Designing a small helical binder for a DUF5615 protein

A binder for this cyanobacterial DUF5615 domain-containing protein has to cover a patch of mixed chemistry. Hydrophobic side chains, which tend to favor burial, lie close to charged ones, which need water or a polar partner. The problem is to cover the first kind without stranding the second.

The target sequence is MTIAALYTDEDMSALVATLLRARGLDITTVPEQATLGKTDREQLEFAASTRRRILTHNRVDFERLHLQYMEEDKQHSGIIVVPQKNAYEVAQRIGILVSALTIEEIRNQLLYA

The starting binder, 63 residues long, is MEEYAEFLIVLETLSERMQRRVFEVAAKEVDMEVLLRELRKAYRKTGHPNYQTFIRWLEEMMQ

Predicted complex (target, then binder):
Amino acid sequence: MTIAALYTDEDMSALVATLLRARGLDITTVPEQATLGKTDREQLEFAASTRRRILTHNRVDFERLHLQYMEEDKQHSGIIVVPQKNAYEVAQRIGILVSALTIEEIRNQLLYA
Amino acid sequence: MEEYAEFLIVLETLSERMQRRVFEVAAKEVDMEVLLRELRKAYRKTGHPNYQTFIRWLEEMMQ
């Protein structure tokens, strides 16, 4: 069984993190990692350095950052853009994506949940 | 269930093989008869060709 490692920014609901852990996923958050105050680029660099997929509500910012990474030939472990919807639905969509796709298929990708 | 059909459409950025795999995982998490009805409704409402593909895949899974 492959366990996806995930990282969320502070805007992600604590309920989402709880639901993902109930699905068996390894998830950590900005408060748990003491990364509050980092820019979006710094958050992506942190997620990449710890081999975690970053979950974000900030679609436009992370689309731009993803393109910058590709232009600079930098690597990340995956970006999943998450809609602002109820936590149970969001957790289900994320769980589906990460259980259906391998770590290698998610690496360097911008995905939408 | 309408929101579920909308989620399935955003998968179009993936290769067909990956789409099929994500779709199969997603379909197993819900009542497939209900999903089929919602996909047909979404296809009638929008005309989006991916709903027709999803309907075909779901019917294959149900047989």

Every structure here is modelled, and every verdict comes from a computed interface score, with no experiment behind it.

On the target, a helix displays Ile96, Leu97 and Ala100, with Leu101 just beyond it and a strand bearing Leu111 and Tyr112 nearby. Arg23, Lys85, Glu89, Arg93 and Glu105 supply charges. The binder meets this surface with its first two helices. Each trial edits the reference, meaning the best design so far, which begins as the starting binder.

The first trial, Y4H in helix 1, is inferior by the score. The binder's Tyr4 rests against the target's Ile96, whereas the histidine variant has no reliably predicted placement. A smaller, more polar ring may be a poorer cover for isoleucine.

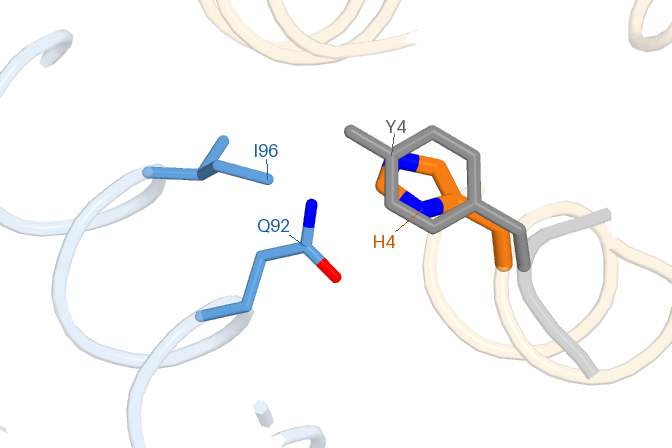
Y4H beside the target's Gln92 and Ile96, with the old side chain in gray, the new one in orange and target residues in blue. In every panel, a dashed line is a polar contact in that particular model; a bond that most other predictions lack is treated as absent in the text.

E29F, in helix 2, underperforms in silico. Glu29 forms a salt bridge with the target's Arg23, hydrogen bonds to Gln92 and leans on Ile96. Phenylalanine could offer only the nonpolar contact, which may be why the variant's docking is uncertain.

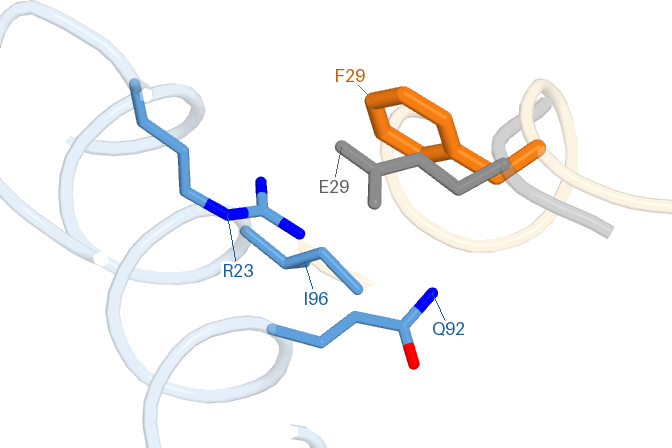
E29F with the target's Arg23, Gln92 and Ile96.

With V22L, also in helix 2, the design is far inferior by the score. Val22 sits among the target's Leu97, Ala100 and Leu101, and the leucine version finds no convincing pose. Both residues are hydrophobic, so the longer reach of leucine is the likely trouble.

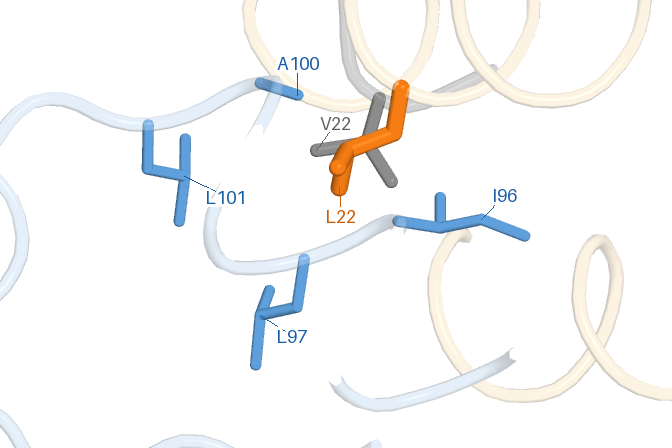
V22L with the target's Ile96, Leu97, Ala100 and Leu101.

V25I, a turn further along, underperforms by a wide margin in silico. Val25 lies against the target's Ile96 and Ala100. Isoleucine adds just one carbon, yet the complex can no longer be modelled with confidence, suggesting little spare room between the helices.

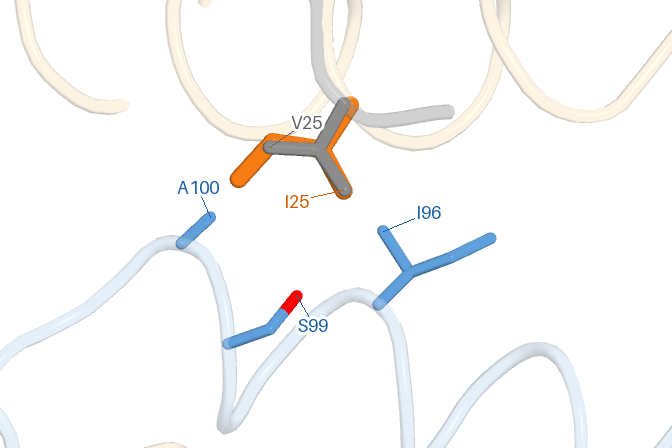
V25I laid onto the earlier design's pose, with the target's Ile96, Ser99 and Ala100.

L14E, in the loop joining the binder's first two helices, is far inferior by the score. Leu14 only grazes the target's Leu101 and Leu111, and the glutamate variant has no dependable pose. Such light contact explains little, though leucine may fill a nonpolar space or shape the loop.

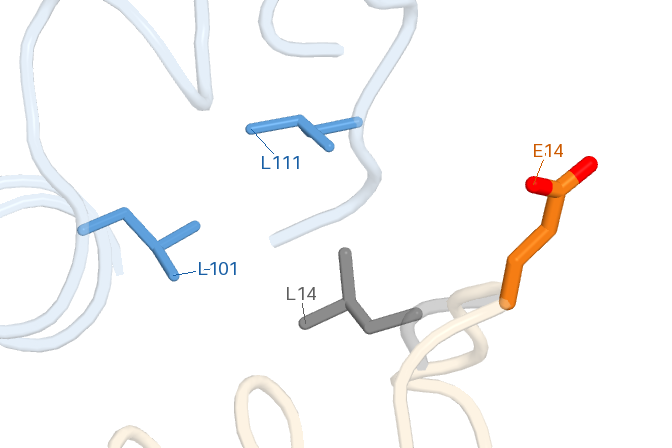
L14E laid onto the earlier design's pose, with the target's Leu101 and Leu111.

In silico, A26V underperforms the reference. Ala26 in helix 2 meets the target's Ile96 with a single methyl group, and with valine the binder's position becomes doubtful. A larger side chain may not suit so close an approach.

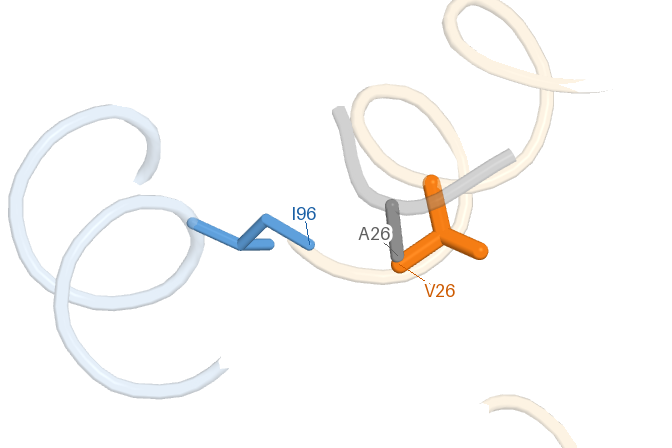
A26V with the target's Ile96.

M18W, early in helix 2, proves far inferior by the score. Met18 lies along the target's Leu101 and Glu105, while the tryptophan variant yields no trustworthy arrangement. A broad, rigid ring probably cannot follow the path of a slender, flexible chain.

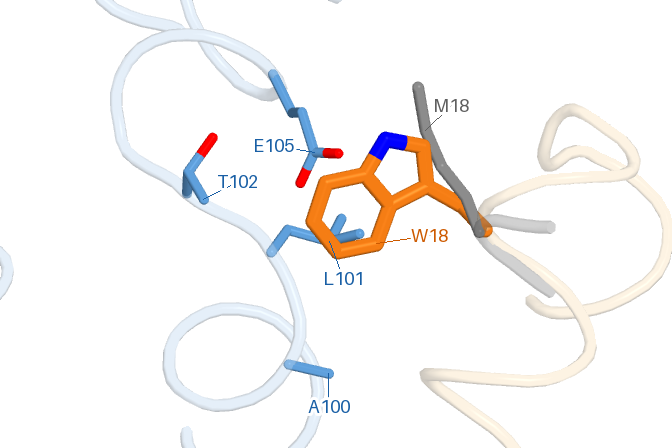
M18W laid onto the earlier design's pose, with the target's Ala100, Leu101, Thr102 and Glu105.

F7E, in helix 1, underperforms in silico. Phe7 nestles against the target's Arg93, Ile96, Leu97 and Ala113, and no clear pose emerges with glutamate. An acid might seem a match for arginine, but losing the ring's cover over this largely nonpolar patch presumably matters more.

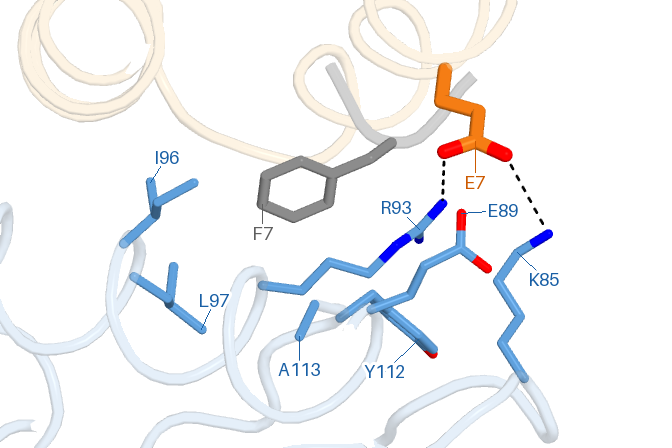
F7E with target residues including Arg93, Ile96, Leu97 and Ala113.

By the score, V10Y is inferior. Val10 in helix 1 touches the target's Tyr112, and the variant cannot be placed with any assurance. Two tyrosines could stack in principle, but this spot may be too cramped for another ring.

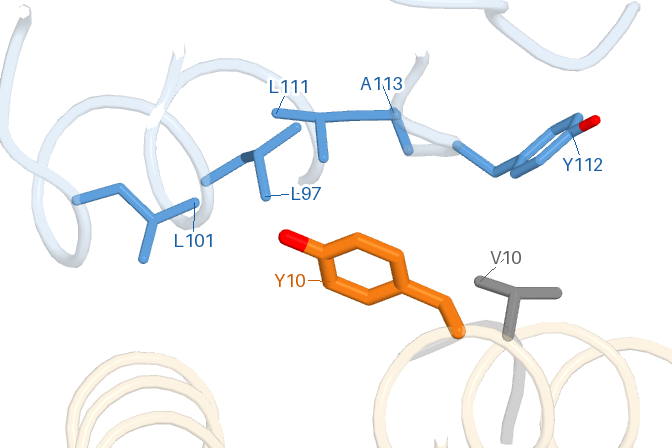
V10Y with target residues including Leu111, Tyr112 and Ala113.

The neighboring edit L11V underperforms heavily in silico. Leu11 merely brushes the target's Leu97, yet valine leaves the pose unresolved. The contacts do not explain a loss this large; leucine may help hold the binder's own helices in shape.

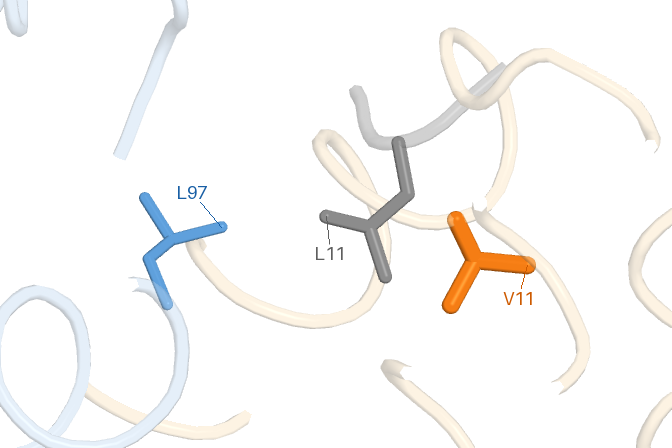
L11V laid onto the earlier design's pose, with the target's Leu97.

V10T is superior by the score and joins the reference. Where Val10 presses on the target's Tyr112, Thr10 only skims Tyr112 and Ala113, so added contact does not account for the gain. Threonine keeps valine's shape while trading a methyl for a hydroxyl. Given the tyrosine result, a compact, somewhat polar residue seems to suit this position.

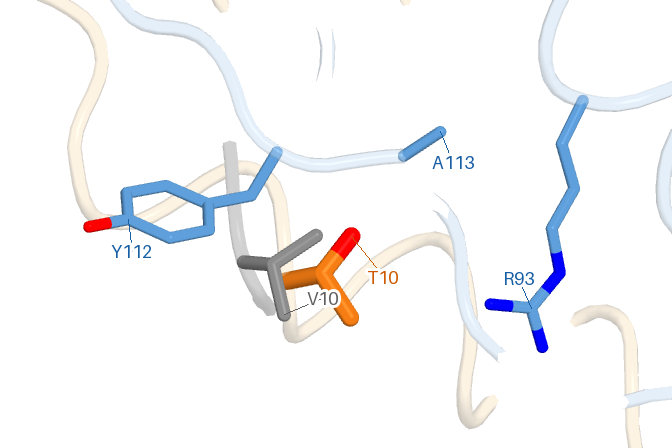
V10T with the target's Arg93, Tyr112 and Ala113.

M18Q outperforms the new reference in silico and is carried forward with V10T. Like methionine, Gln18 lies against the target's Leu101, and its amide adds a hydrogen bond to Glu105. Elsewhere, the binder's Glu6 gains a salt bridge to the target's Lys85. Unlike tryptophan, glutamine stays slim, and its polar tip plausibly suits this boundary between a leucine and an acid.

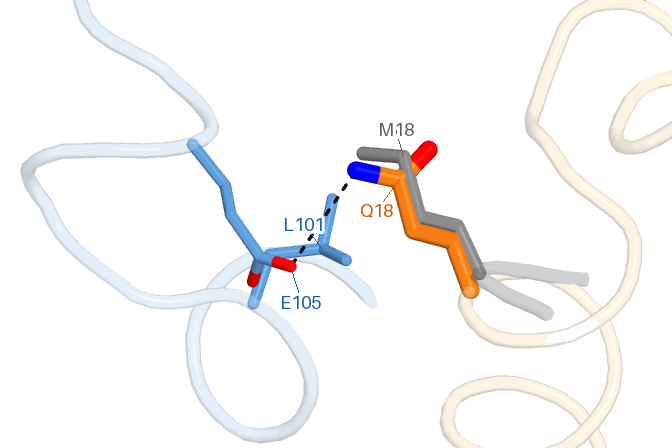
M18Q with the target's Leu101 and Glu105.

R21V, in helix 2, is inferior by the score. Arg21 hydrogen bonds to the backbone of the target's Ala100 and forms a salt bridge with Glu105, while valine offers only nonpolar contact with Ala100. The binder's Tyr4 also leaves the target's Gln92, and Glu3 replaces Glu6 as the partner of Lys85. Losing arginine's polar links is the likeliest cost.

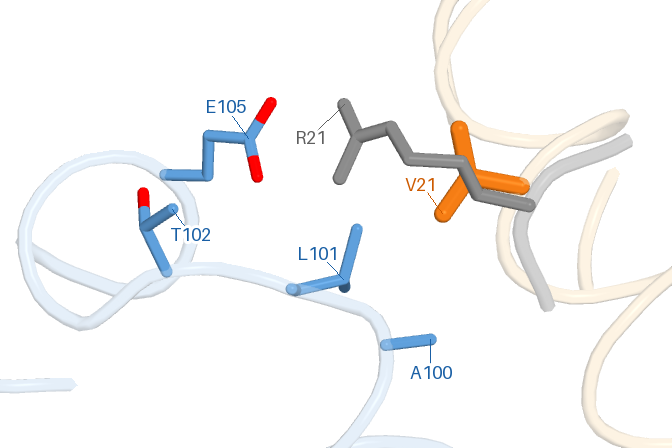
R21V with the target's Ala100, Leu101, Thr102 and Glu105.

A26Y underperforms in silico. Tyr26 touches the target's Ile96 as alanine does, but the binder's Tyr4 and Phe7 lose their hold on that residue, while Phe7 and Val22 pick up Leu97. The ring appears to shift the surrounding packing, and together with A26V this argues for keeping position 26 small.

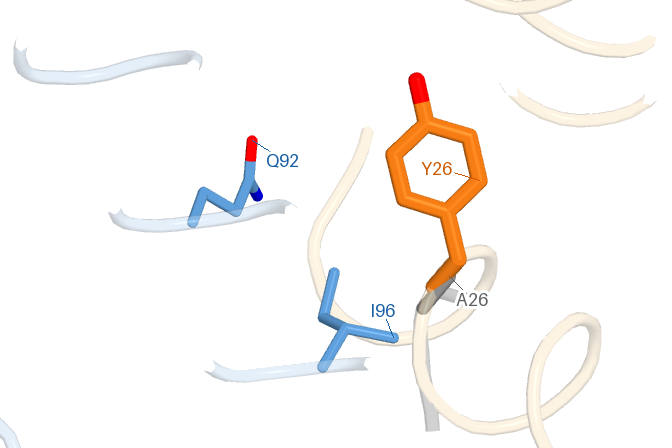
A26Y with the target's Gln92 and Ile96.

V30T, in the loop after helix 2, comes out inferior by the score. Val30 has only a glancing contact with the target's Gln92, and threonine makes no consistent one, although the binder's Val22 gains contact with Leu97. These small changes leave the outcome unexplained. The same swap that helps at position 10 does not transfer here.

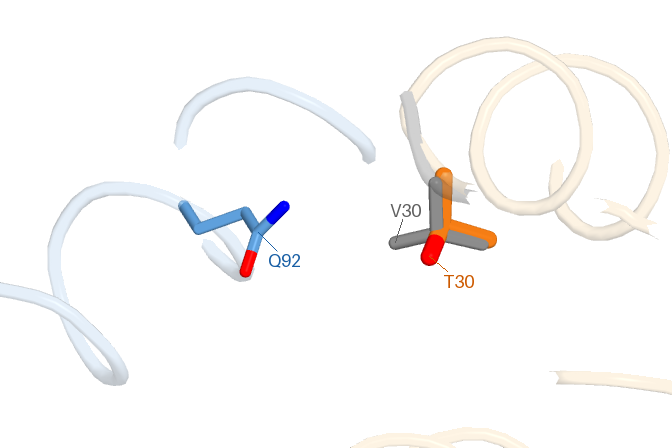
V30T with the target's Gln92.

L14V underperforms greatly in silico. In this reference, Leu14 lightly touches the target's Leu97 and Leu111, and valine keeps only the faint link to Leu111. The binder's Phe7 and Val22 gain Leu97, Tyr4 loses Gln92, and the salt bridge to Lys85 passes from Glu6 to Glu3. Since both an acid and a shorter hydrophobic residue fare much worse, the loop seems to need leucine's particular reach and shape.

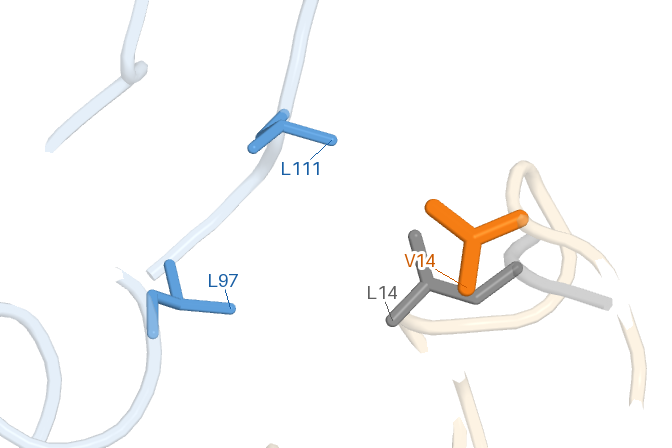
L14V with the target's Leu97 and Leu111.

F7W is far superior by the score and is kept. In the reference, Phe7 contacts the target's Arg93, Ile96 and Ala113. Trp7 retains these, reaches Leu97 and hydrogen bonds to the backbone of Tyr112. The larger ring probably fills the patch more completely while its NH satisfies a backbone carbonyl, neither of which glutamate could do.

The surroundings adjust as well. The binder's Leu14 settles onto the target's Leu111, and Glu29 onto Gln92. Glu3 gains a salt bridge to Lys85 but gives up its packing with Glu89 and a backbone hydrogen bond involving Arg93, and Tyr4 loses Gln92.

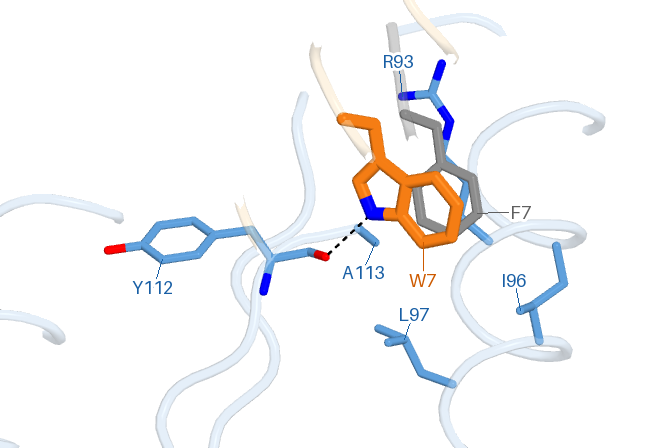
F7W with the target's Arg93, Ile96, Leu97, Tyr112 and Ala113.

The best design overall combines V10T, M18Q and F7W. It is far superior to the start by the score, and its interface is predicted with confidence. In that model, Thr10 rests on the target's Tyr112, and Gln18 packs against Leu101 and Glu105, without the hydrogen bond seen earlier.

Its sequence is MEEYAEWLITLETLSERQQRRVFEVAAKEVDMEVLLRELRKAYRKTGHPNYQTFIRWLEEMMQ

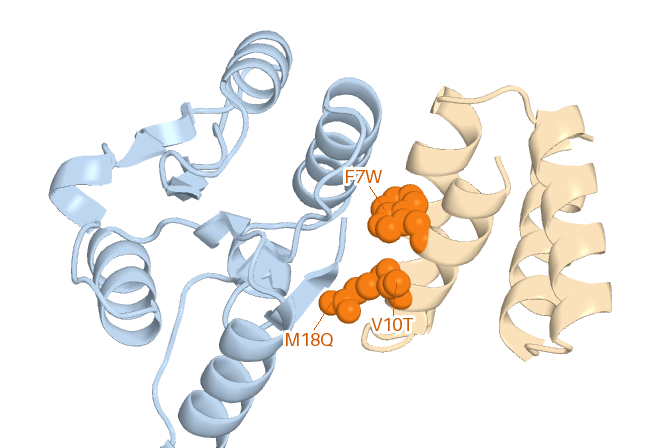
The whole final complex, with the target in pale blue, the binder in pale orange and the side chains that differ from the start as orange spheres.

For this target, the predictions favor a large aromatic residue at binder position 7, ideally tryptophan, covering the target's Arg93, Ile96, Leu97 and Ala113 and bonding to the Tyr112 backbone. Along helix 2 they favor small nonpolar residues, with Val22, Val25 and Ala26 fitted against the target surface formed by Ile96, Ala100 and Leu101. Around that core, they favor Arg21 and Glu29 paired with the target's Glu105 and Arg23, a slim polar glutamine at 18 and a compact threonine at 10.

The predictions also favor keeping the binder's Tyr4, Leu11, Leu14 and Val30, however modest their contacts look. The changes to avoid are added bulk at 10, 18, 22, 25 or 26, an acid at 7 or 14, shorter side chains at 11 or 14, and nonpolar replacements for the charges at 21 and 29.